# Side-chain swaps in a nanobody modelled against arsenate reductase

An arginine in a surface loop stood out at the binding site on this bacterial arsenate reductase, where it met two aromatic rings and an aspartate from the starting nanobody. All structures and binding outcomes described here were computed, and none was measured in an experiment.

Target sequence: MSDITIYHNPRCSKSRATLALLQERGVSPAIVLYLDDPPDARELTDLLRKLGMRATQLVRRGEADYKAGGLDRESSDEQVLAAMAKHPKLIERPIVVRGERAVLGRPPENVLALLGE

Starting nanobody: QVQLQESGGGLVQAGGSLRLSCAASGRTSSINNVGWFRQAPGKEREFVAAIFLSDGYTNYADSVKGRFTISRDNAKNTVYLQMNSLKPEDTAVYYCAAHLKEIIGGPYAYWGQGTQVTVSS

Computed backbone of the complex, before any changes:
Amino acid sequence: MSDITIYHNPRCSKSRATLALLQERGVSPAIVLYLDDPPDARELTDLLRKLGMRATQLVRRGEADYKAGGLDRESSDEQVLAAMAKHPKLIERPIVVRGERAVLGRPPENVLALLGE
Amino acid sequence: QVQLQESGGGLVQAGGSLRLSCAASGRTSSINNVGWFRQAPGKEREFVAAIFLSDGYTNYADSVKGRFTISRDNAKNTVYLQMNSLKPEDTAVYYCAAHLKEIIGGPYAYWGQGTQVTVSS
């Protein structure tokens, strides 16, 4: 079974609930505090591939850094990716990864799909 | 609901080619992207390639870049995986899976039954 990693924000209720659900199921995931140790553009590209998402689908549009970073609905995936790497608060969370698959823990129960192998 | 059916698997010599098909039926307008995955005996399922149906954007696992090409025919609700320069390590059951528009960030919601690809040395 591949190790499980959670890109975690302890101040986010969905992130805490997702981690708790993993722990209830006997999983001790590797924890990446991505606000302290932000993923670079290459790591984000890999995460998006595993999530099956585009950068424009992962970005938090309601964050102050979104508009301050010059982003709008016409921004390209490449522009959004660069902004998320530079401003990690823009990254939607939590992201949970197992091998070549990943989900957002929104809702937290999405992680159960990673546990059935 | 969406149903997926793979076809095109088989036995092929190393260096050969195969084309896999993933035919989708049901509520196909709800599909955001289609991914191909593979699983060899005793290994975890791994990502191969994906295509986003709206604009044709693709991505590939590093192990297959330059050898495999994913494509789509939206009119036929079918996604293809052209596999060239096949190697024995490409031997696996290949699955297609659909990721739905309404559950962004969720898992791939629908999976085919799989098609066996065997590459002999």

Numbering runs sequentially along each chain and follows no antibody scheme. Target residues are identified as such, and all others belong to the nanobody.

The loop arginine, target Arg54, formed a salt bridge with Asp55 and packed against Phe52 and Tyr57, all in CDR2. Framework Phe47 and CDR2 Asn59 lay against target Arg49, while CDR3 reached target Met53 and the strand containing target Val103 and Leu104. Each design was compared with the parent sequence, meaning the best one found up to that point.

## Tryptophan in place of Asp55

With tryptophan in place of Asp55 in CDR2, predicted affinity decreased sharply. The aspartate had paired with target Arg54, whereas the variant could not be placed on the target with confidence. A bulky, neutral indole cannot form that salt bridge, which probably accounted for the loss. Asp55 was retained.

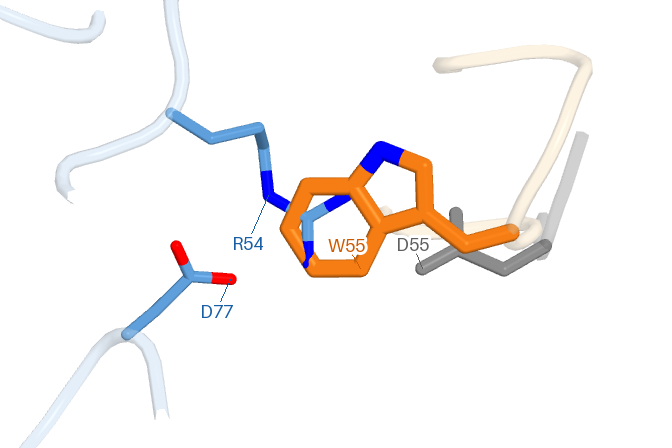
Tryptophan in place of Asp55, overlaid on the parent pose near target Arg54 and Asp77, with the old side chain gray, the new one orange and target residues blue. Dashes in these pictures mark polar contacts in a single prediction; the text follows the consensus of the predictions, so the two can differ.

## Phenylalanine in place of Ser29

Phenylalanine in place of Ser29 left predicted affinity essentially unchanged. Neither side chain at this CDR1 position made steady contact with the target, so the added ring apparently had nothing to pack against. The parent sequence kept its serine.

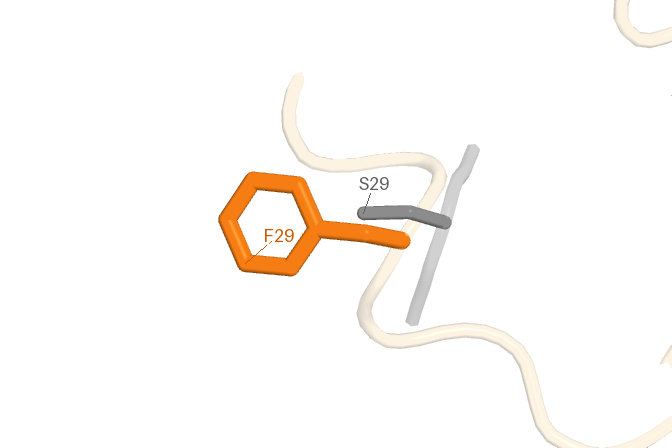
Phenylalanine in place of Ser29, with no target residue near enough to be drawn.

## Aspartate in place of Asn59 and tyrosine in place of Gly105

A design with aspartate in place of Asn59 in CDR2 and tyrosine in place of Gly105 in CDR3 was superior by the score. Asn59 had only rested against target Arg49, but the similarly sized, negatively charged aspartate formed a salt bridge with it. Tyr105 preserved the glycine's backbone hydrogen bond to target Leu104 and added packing against target Met53, Leu104 and Arg106.

Elsewhere, the Tyr60 backbone gained a hydrogen bond to target Arg49, His99 gained one to the backbone of target Leu51, and Tyr108 settled against target Gly52. Framework Glu44 lost its polar contacts with target Ser2 and Arg98. Either swap could have contributed to the improvement, and both entered the parent sequence.

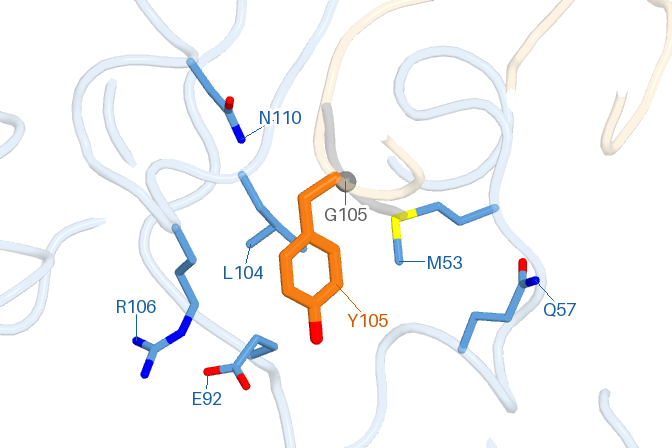
Tyrosine in place of Gly105, shown with target Met53, Leu104, Arg106 and their neighbors.

## Arginine in place of Asn32 and leucine in place of Asn33

Arginine in place of Asn32, combined with leucine in place of Asn33, was computed to be highly unfavorable. In CDR1, Asn32 had grazed target Gly52 and Gln57, and Asn33 had donated a hydrogen bond to the backbone of target Gly52. The variant had no reliable pose. Leucine's side chain cannot make that bond, and arginine may have been too large, but the two effects could not be separated. Both asparagines stayed.

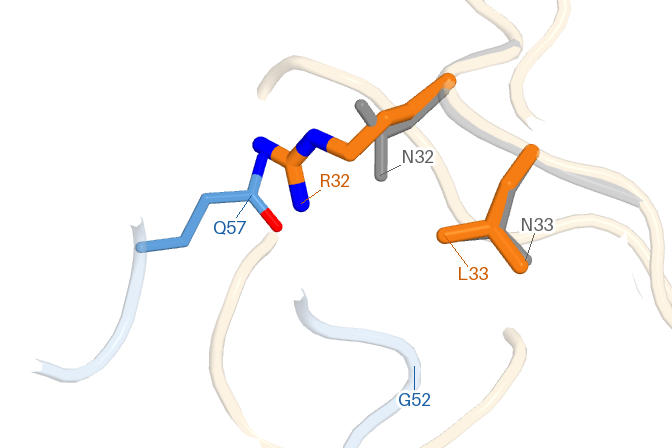
Arginine in place of Asn32 and leucine in place of Asn33, overlaid on the parent pose beside target Gly52 and Gln57.

## Tyrosine in place of Gly106

The modelled interaction became stronger with tyrosine in place of Gly106 in CDR3. The glycine had made only marginal contact with target Leu51, Ala102, Val103 and Asn110. The tyrosine packed on target Asn110 and Ala113, suggesting that its ring covered a helix surface that glycine had left largely open.

Pro107 exchanged its contact with target Ala113 for one with target Leu51, and Ile104 gained packing on target Met53. The design improved even though Asn33 and His99 lost their hydrogen bonds to the backbone of target Gly52 and Leu51, respectively. Tyr106 was carried forward.

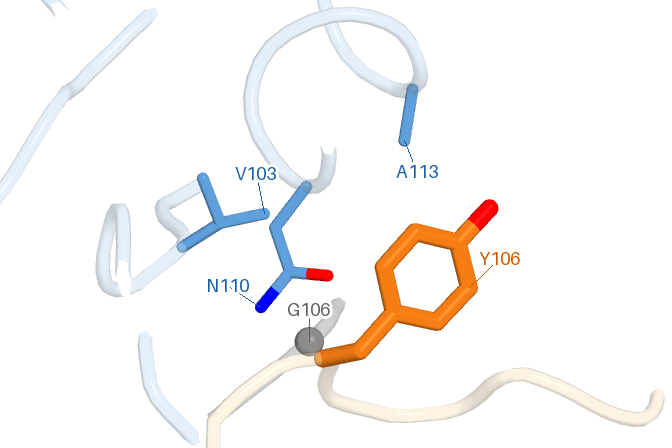
Tyrosine in place of Gly106, shown with target Val103, Asn110 and Ala113.

## Histidine in place of Tyr57 and proline in place of Tyr105

Histidine in place of Tyr57 and proline in place of Tyr105 were together predicted to weaken binding greatly. The packing of Tyr57 on target Arg54 and the contacts of Tyr105 gave way to an uncertain pose. Proline lacks an amide hydrogen and restricts the backbone, so it may have disrupted the pairing with target Leu104. Histidine's smaller ring may also have covered the arginine less well. Neither swap was kept.

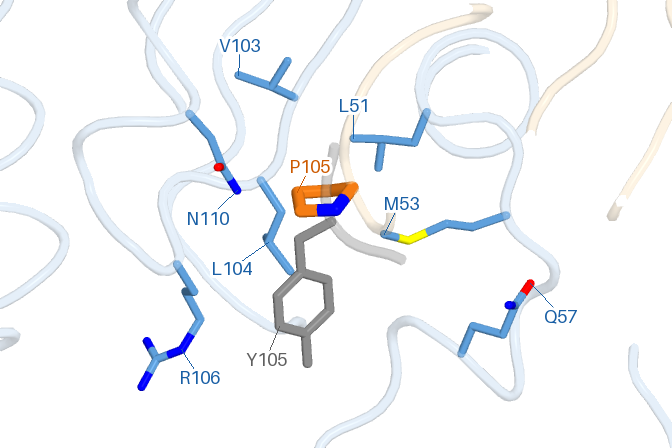
Proline in place of Tyr105, shown with target Met53, Leu104, Arg106 and nearby residues.

## Glutamate in place of Asp59

Glutamate in place of Asp59 made the design far inferior by the score. It still touched target Arg49, but the salt bridge was gone. Pro107 moved from target Leu51 to Ala113, and Tyr108 left target Gly52. New hydrogen bonds from Asn32 and Asn33 to the backbone of target Gly52 did not compensate. Because the charge was unchanged, the extra methylene probably put the carboxylate in the wrong place. Asp59 remained.

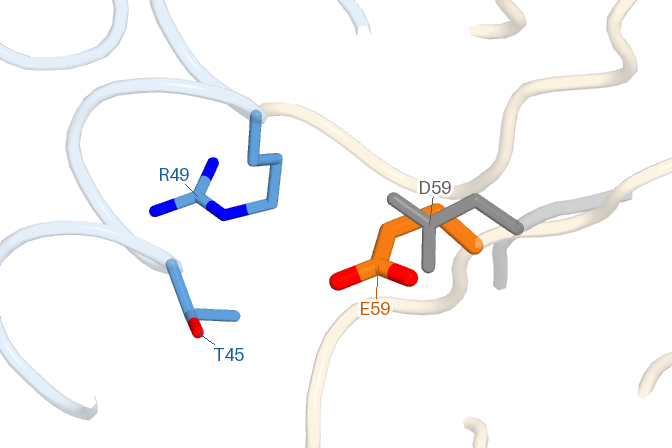
Glutamate in place of Asp59, shown with target Thr45 and Arg49.

## Aspartate in place of Asn33 and phenylalanine in place of Tyr105

Predicted affinity fell steeply with aspartate in place of Asn33 and phenylalanine in place of Tyr105. Asn33 had only brushed target Gly52 in the parent sequence, while Tyr105 had packed on target Met53, Leu104 and Arg106. No dependable complex emerged. Both swaps largely preserved shape, so the new charge or the missing hydroxyl may have mattered, but the contacts did not reveal which. The pair was discarded.

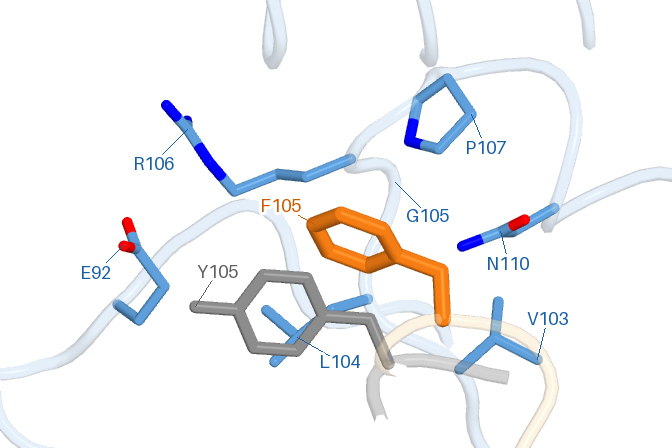
Phenylalanine in place of Tyr105, overlaid on the parent pose near target Glu92, Leu104 and Arg106.

## Glycine in place of Tyr105

Glycine in place of Tyr105 restored the starting residue, and the modelled interaction became much weaker. The ring that had packed on target Met53, Leu104 and Arg106 was absent, and the pose was no longer well defined. This single swap showed that tyrosine was favored over glycine in the parent sequence, perhaps through both packing and reduced loop flexibility. Tyr105 stayed.

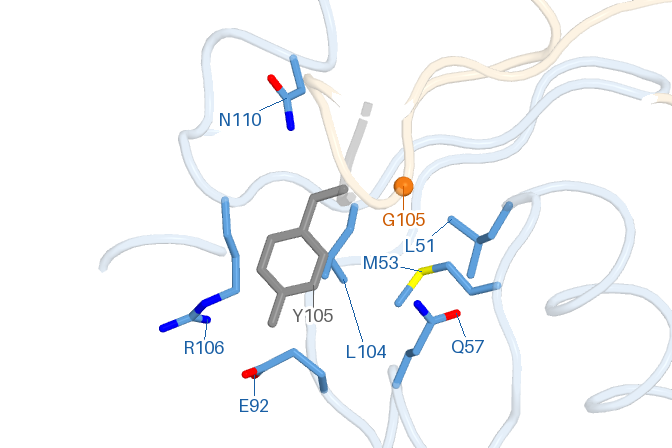
Glycine in place of Tyr105, shown with target Met53, Leu104, Arg106 and surrounding residues.

## Asparagine in place of Phe52 and Tyr57

A design with asparagine in place of both Phe52 and Tyr57 was computed to be strongly unfavorable. Phe52 had covered target Gly52, Met53 and Arg54, and Tyr57 had flanked the same arginine. Without them, the nanobody found no convincing position. Small amides probably could not replace the broad surfaces that rings offer an arginine, although neither swap was tested alone. Both rings were retained.

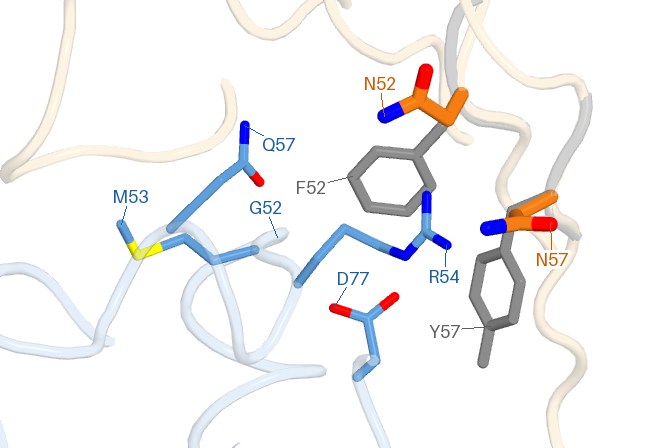
Asparagine in place of Phe52 and Tyr57, overlaid on the parent pose near target Gly52, Met53 and Arg54.

## Alanine in place of Tyr105 and aspartate in place of Tyr108

Alanine in place of Tyr105 with aspartate in place of Tyr108, both in CDR3, caused a large decrease in predicted affinity. Ala105 kept none of the tyrosine's steady contacts. Whereas Tyr108 had packed on target Gly52, Asp108 formed a salt bridge with target Arg101 and touched target Ala113 in a shifted pose. Asn32, His99 and Ile104 lost interactions with target Gln57, Gly52 and Met53, respectively. The new charge pair evidently did not offset these losses, and the design was dropped.

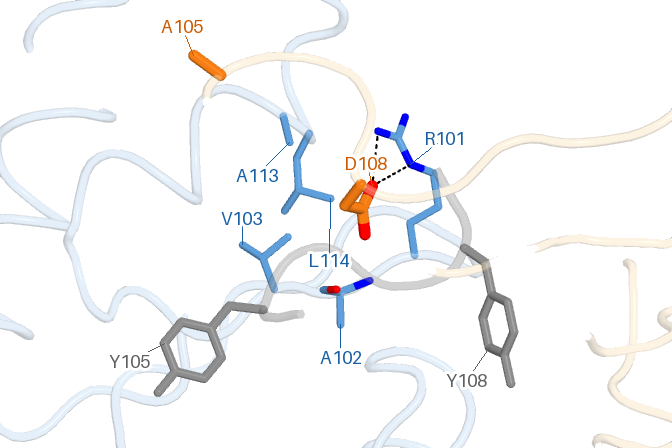
Alanine in place of Tyr105 and aspartate in place of Tyr108, with the parent nanobody overlaid on the new pose near target Arg101 and Ala113.

## Glutamate in place of Asp55 and isoleucine in place of Pro107

With glutamate in place of Asp55 and isoleucine in place of Pro107, the design was markedly inferior by the score. Asp55 had paired with target Arg54, and Pro107 had nestled against target Leu51, Ala102 and Val103. The variant's placement was unreliable. The longer acid may have misaligned the salt bridge, or CDR3 may have needed proline's compact, rigid ring. The parent sequence was unchanged.

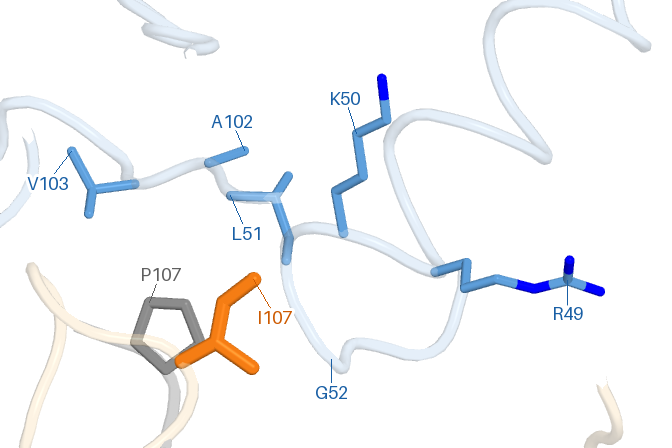
Isoleucine in place of Pro107, overlaid on the parent pose near target Leu51, Ala102 and Val103.

## Glutamate in place of Tyr108

Glutamate in place of Tyr108 was predicted to weaken binding substantially. The ring's contact with target Gly52 was replaced by a glancing one with target Arg101. The pose shifted, and Asn32, His99 and Ile104 lost the same interactions as in the Asp108 design. Since Tyr105 was still present, the result suggested that Tyr108 itself helped seat the nanobody in a way an acid could not. The tyrosine was kept.

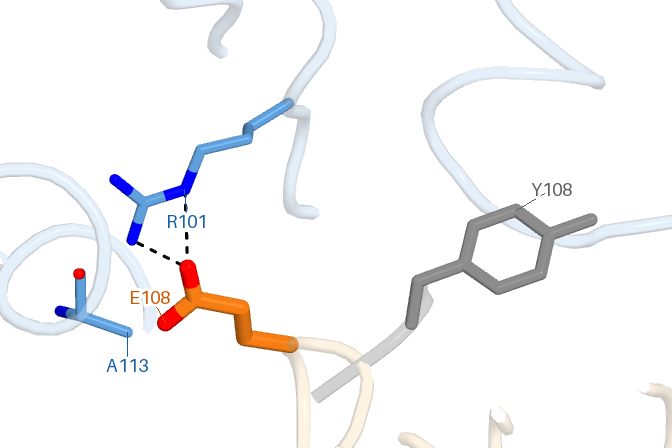
Glutamate in place of Tyr108, with the parent nanobody overlaid on the new pose near target Arg101 and Ala113.

## Glutamine in place of Asn33

The modelled interaction weakened considerably with glutamine in place of Asn33, and no trustworthy pose was obtained. The asparagine's faint contact with target Gly52 did not explain so large an effect. Leucine and aspartate had also appeared here in unfavorable designs, so asparagine may have supported the shape of CDR1. It was left in place.

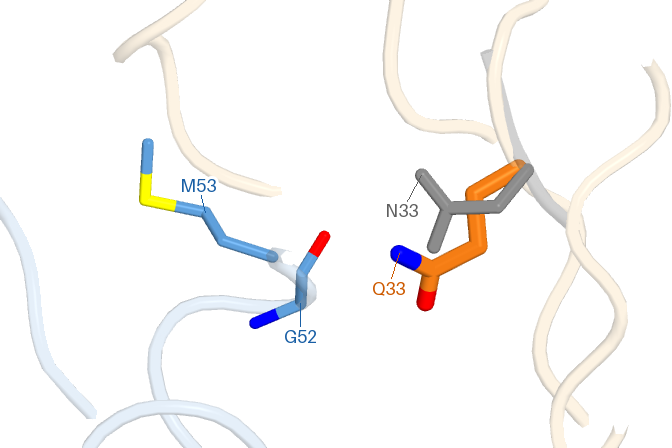
Glutamine in place of Asn33, overlaid on the parent pose beside target Gly52 and Met53.

## Tryptophan in place of Tyr57 and serine in place of Tyr105

Tryptophan in place of Tyr57 together with serine in place of Tyr105 was computed to be roughly neutral. Trp57 packed on target Arg54 as the tyrosine had. Ser105 lost the ring's packing on target Met53 and Arg106, but kept the packing and backbone bond with target Leu104 and added a hydrogen bond to the backbone of target Arg106. That bond, or the larger ring at position 57, may have made up the difference. Lacking an advantage, the design was not adopted.

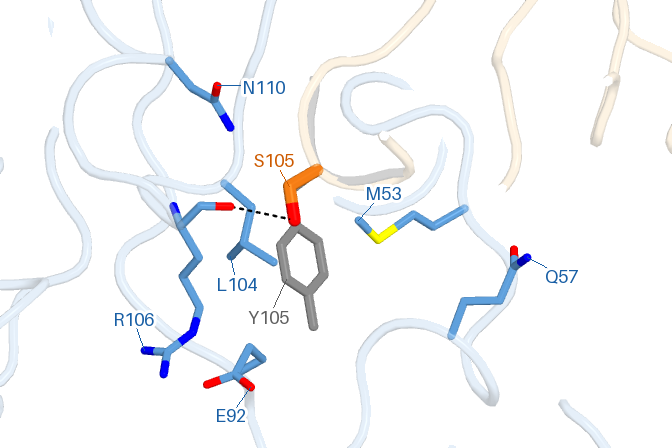
Serine in place of Tyr105, shown with target Met53, Leu104, Arg106 and adjacent residues.

## Tryptophan in place of Asp55, alongside Asp59, Tyr105 and Tyr106

In the updated parent sequence, tryptophan in place of Asp55 again produced a severe drop in predicted affinity. The acid that paired with target Arg54 was removed, and the complex could not be modelled with confidence. The contacts gained elsewhere apparently could not stand in for this one, so Asp55 was retained.

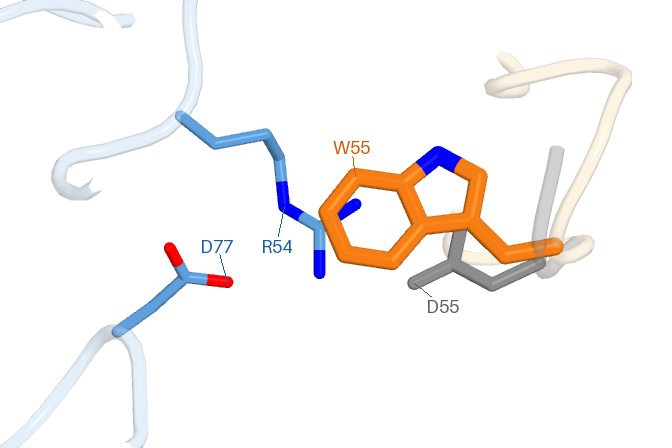
Tryptophan in place of Asp55, overlaid on the updated parent pose near target Arg54 and Asp77.

## The resulting design and the preferences of the site

The best design carried aspartate in place of Asn59 and tyrosine in place of both Gly105 and Gly106. It was far superior to the starting nanobody by the score, and its interface was predicted with confidence.

Final nanobody: QVQLQESGGGLVQAGGSLRLSCAASGRTSSINNVGWFRQAPGKEREFVAAIFLSDGYTDYADSVKGRFTISRDNAKNTVYLQMNSLKPEDTAVYYCAAHLKEIIYYPYAYWGQGTQVTVSS

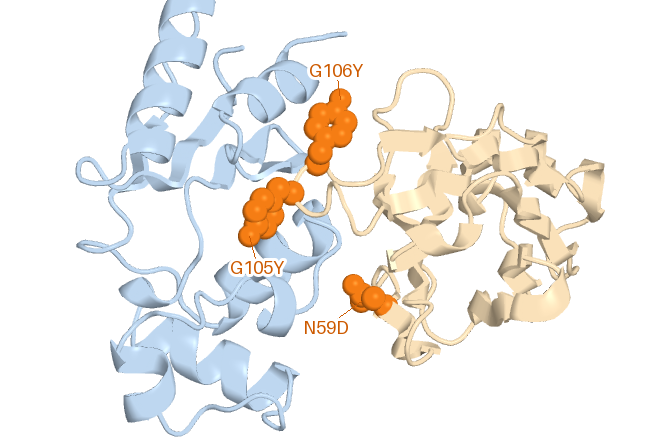
The whole final complex, with the target pale blue, the nanobody pale orange and the side chains that differ from the start as orange spheres.

The predictions favored a short acid at each of two target arginines: Asp55 for Arg54 and Asp59 for Arg49. They also favored aromatic cover around target Arg54, supplied by Phe52 and Tyr57, with tryptophan tolerated at position 57 in the one pairing tested.

In CDR3, the favored arrangement joined the backbone of position 105 to target Leu104 and added a side chain that engaged the target. Tyrosine did this, as did serine when accompanied by Trp57. Tyr106 covered target Asn110 and Ala113, Pro107 fitted the nonpolar patch of target Leu51, Ala102 and Val103, and Tyr108 lay over target Gly52. Ile104, His99 and Asn32 completed the contacts with target Met53, Gly52 and Gln57.

The single swaps that the predictions argued against were tryptophan at position 55, glutamate at 59 or 108, glycine at 105 and glutamine at 33, while added bulk at position 29 brought no benefit. Overall, they favored precisely placed aspartates and close ring packing, and even a one-carbon extension of Asp59 or Asn33 was computed to be costly.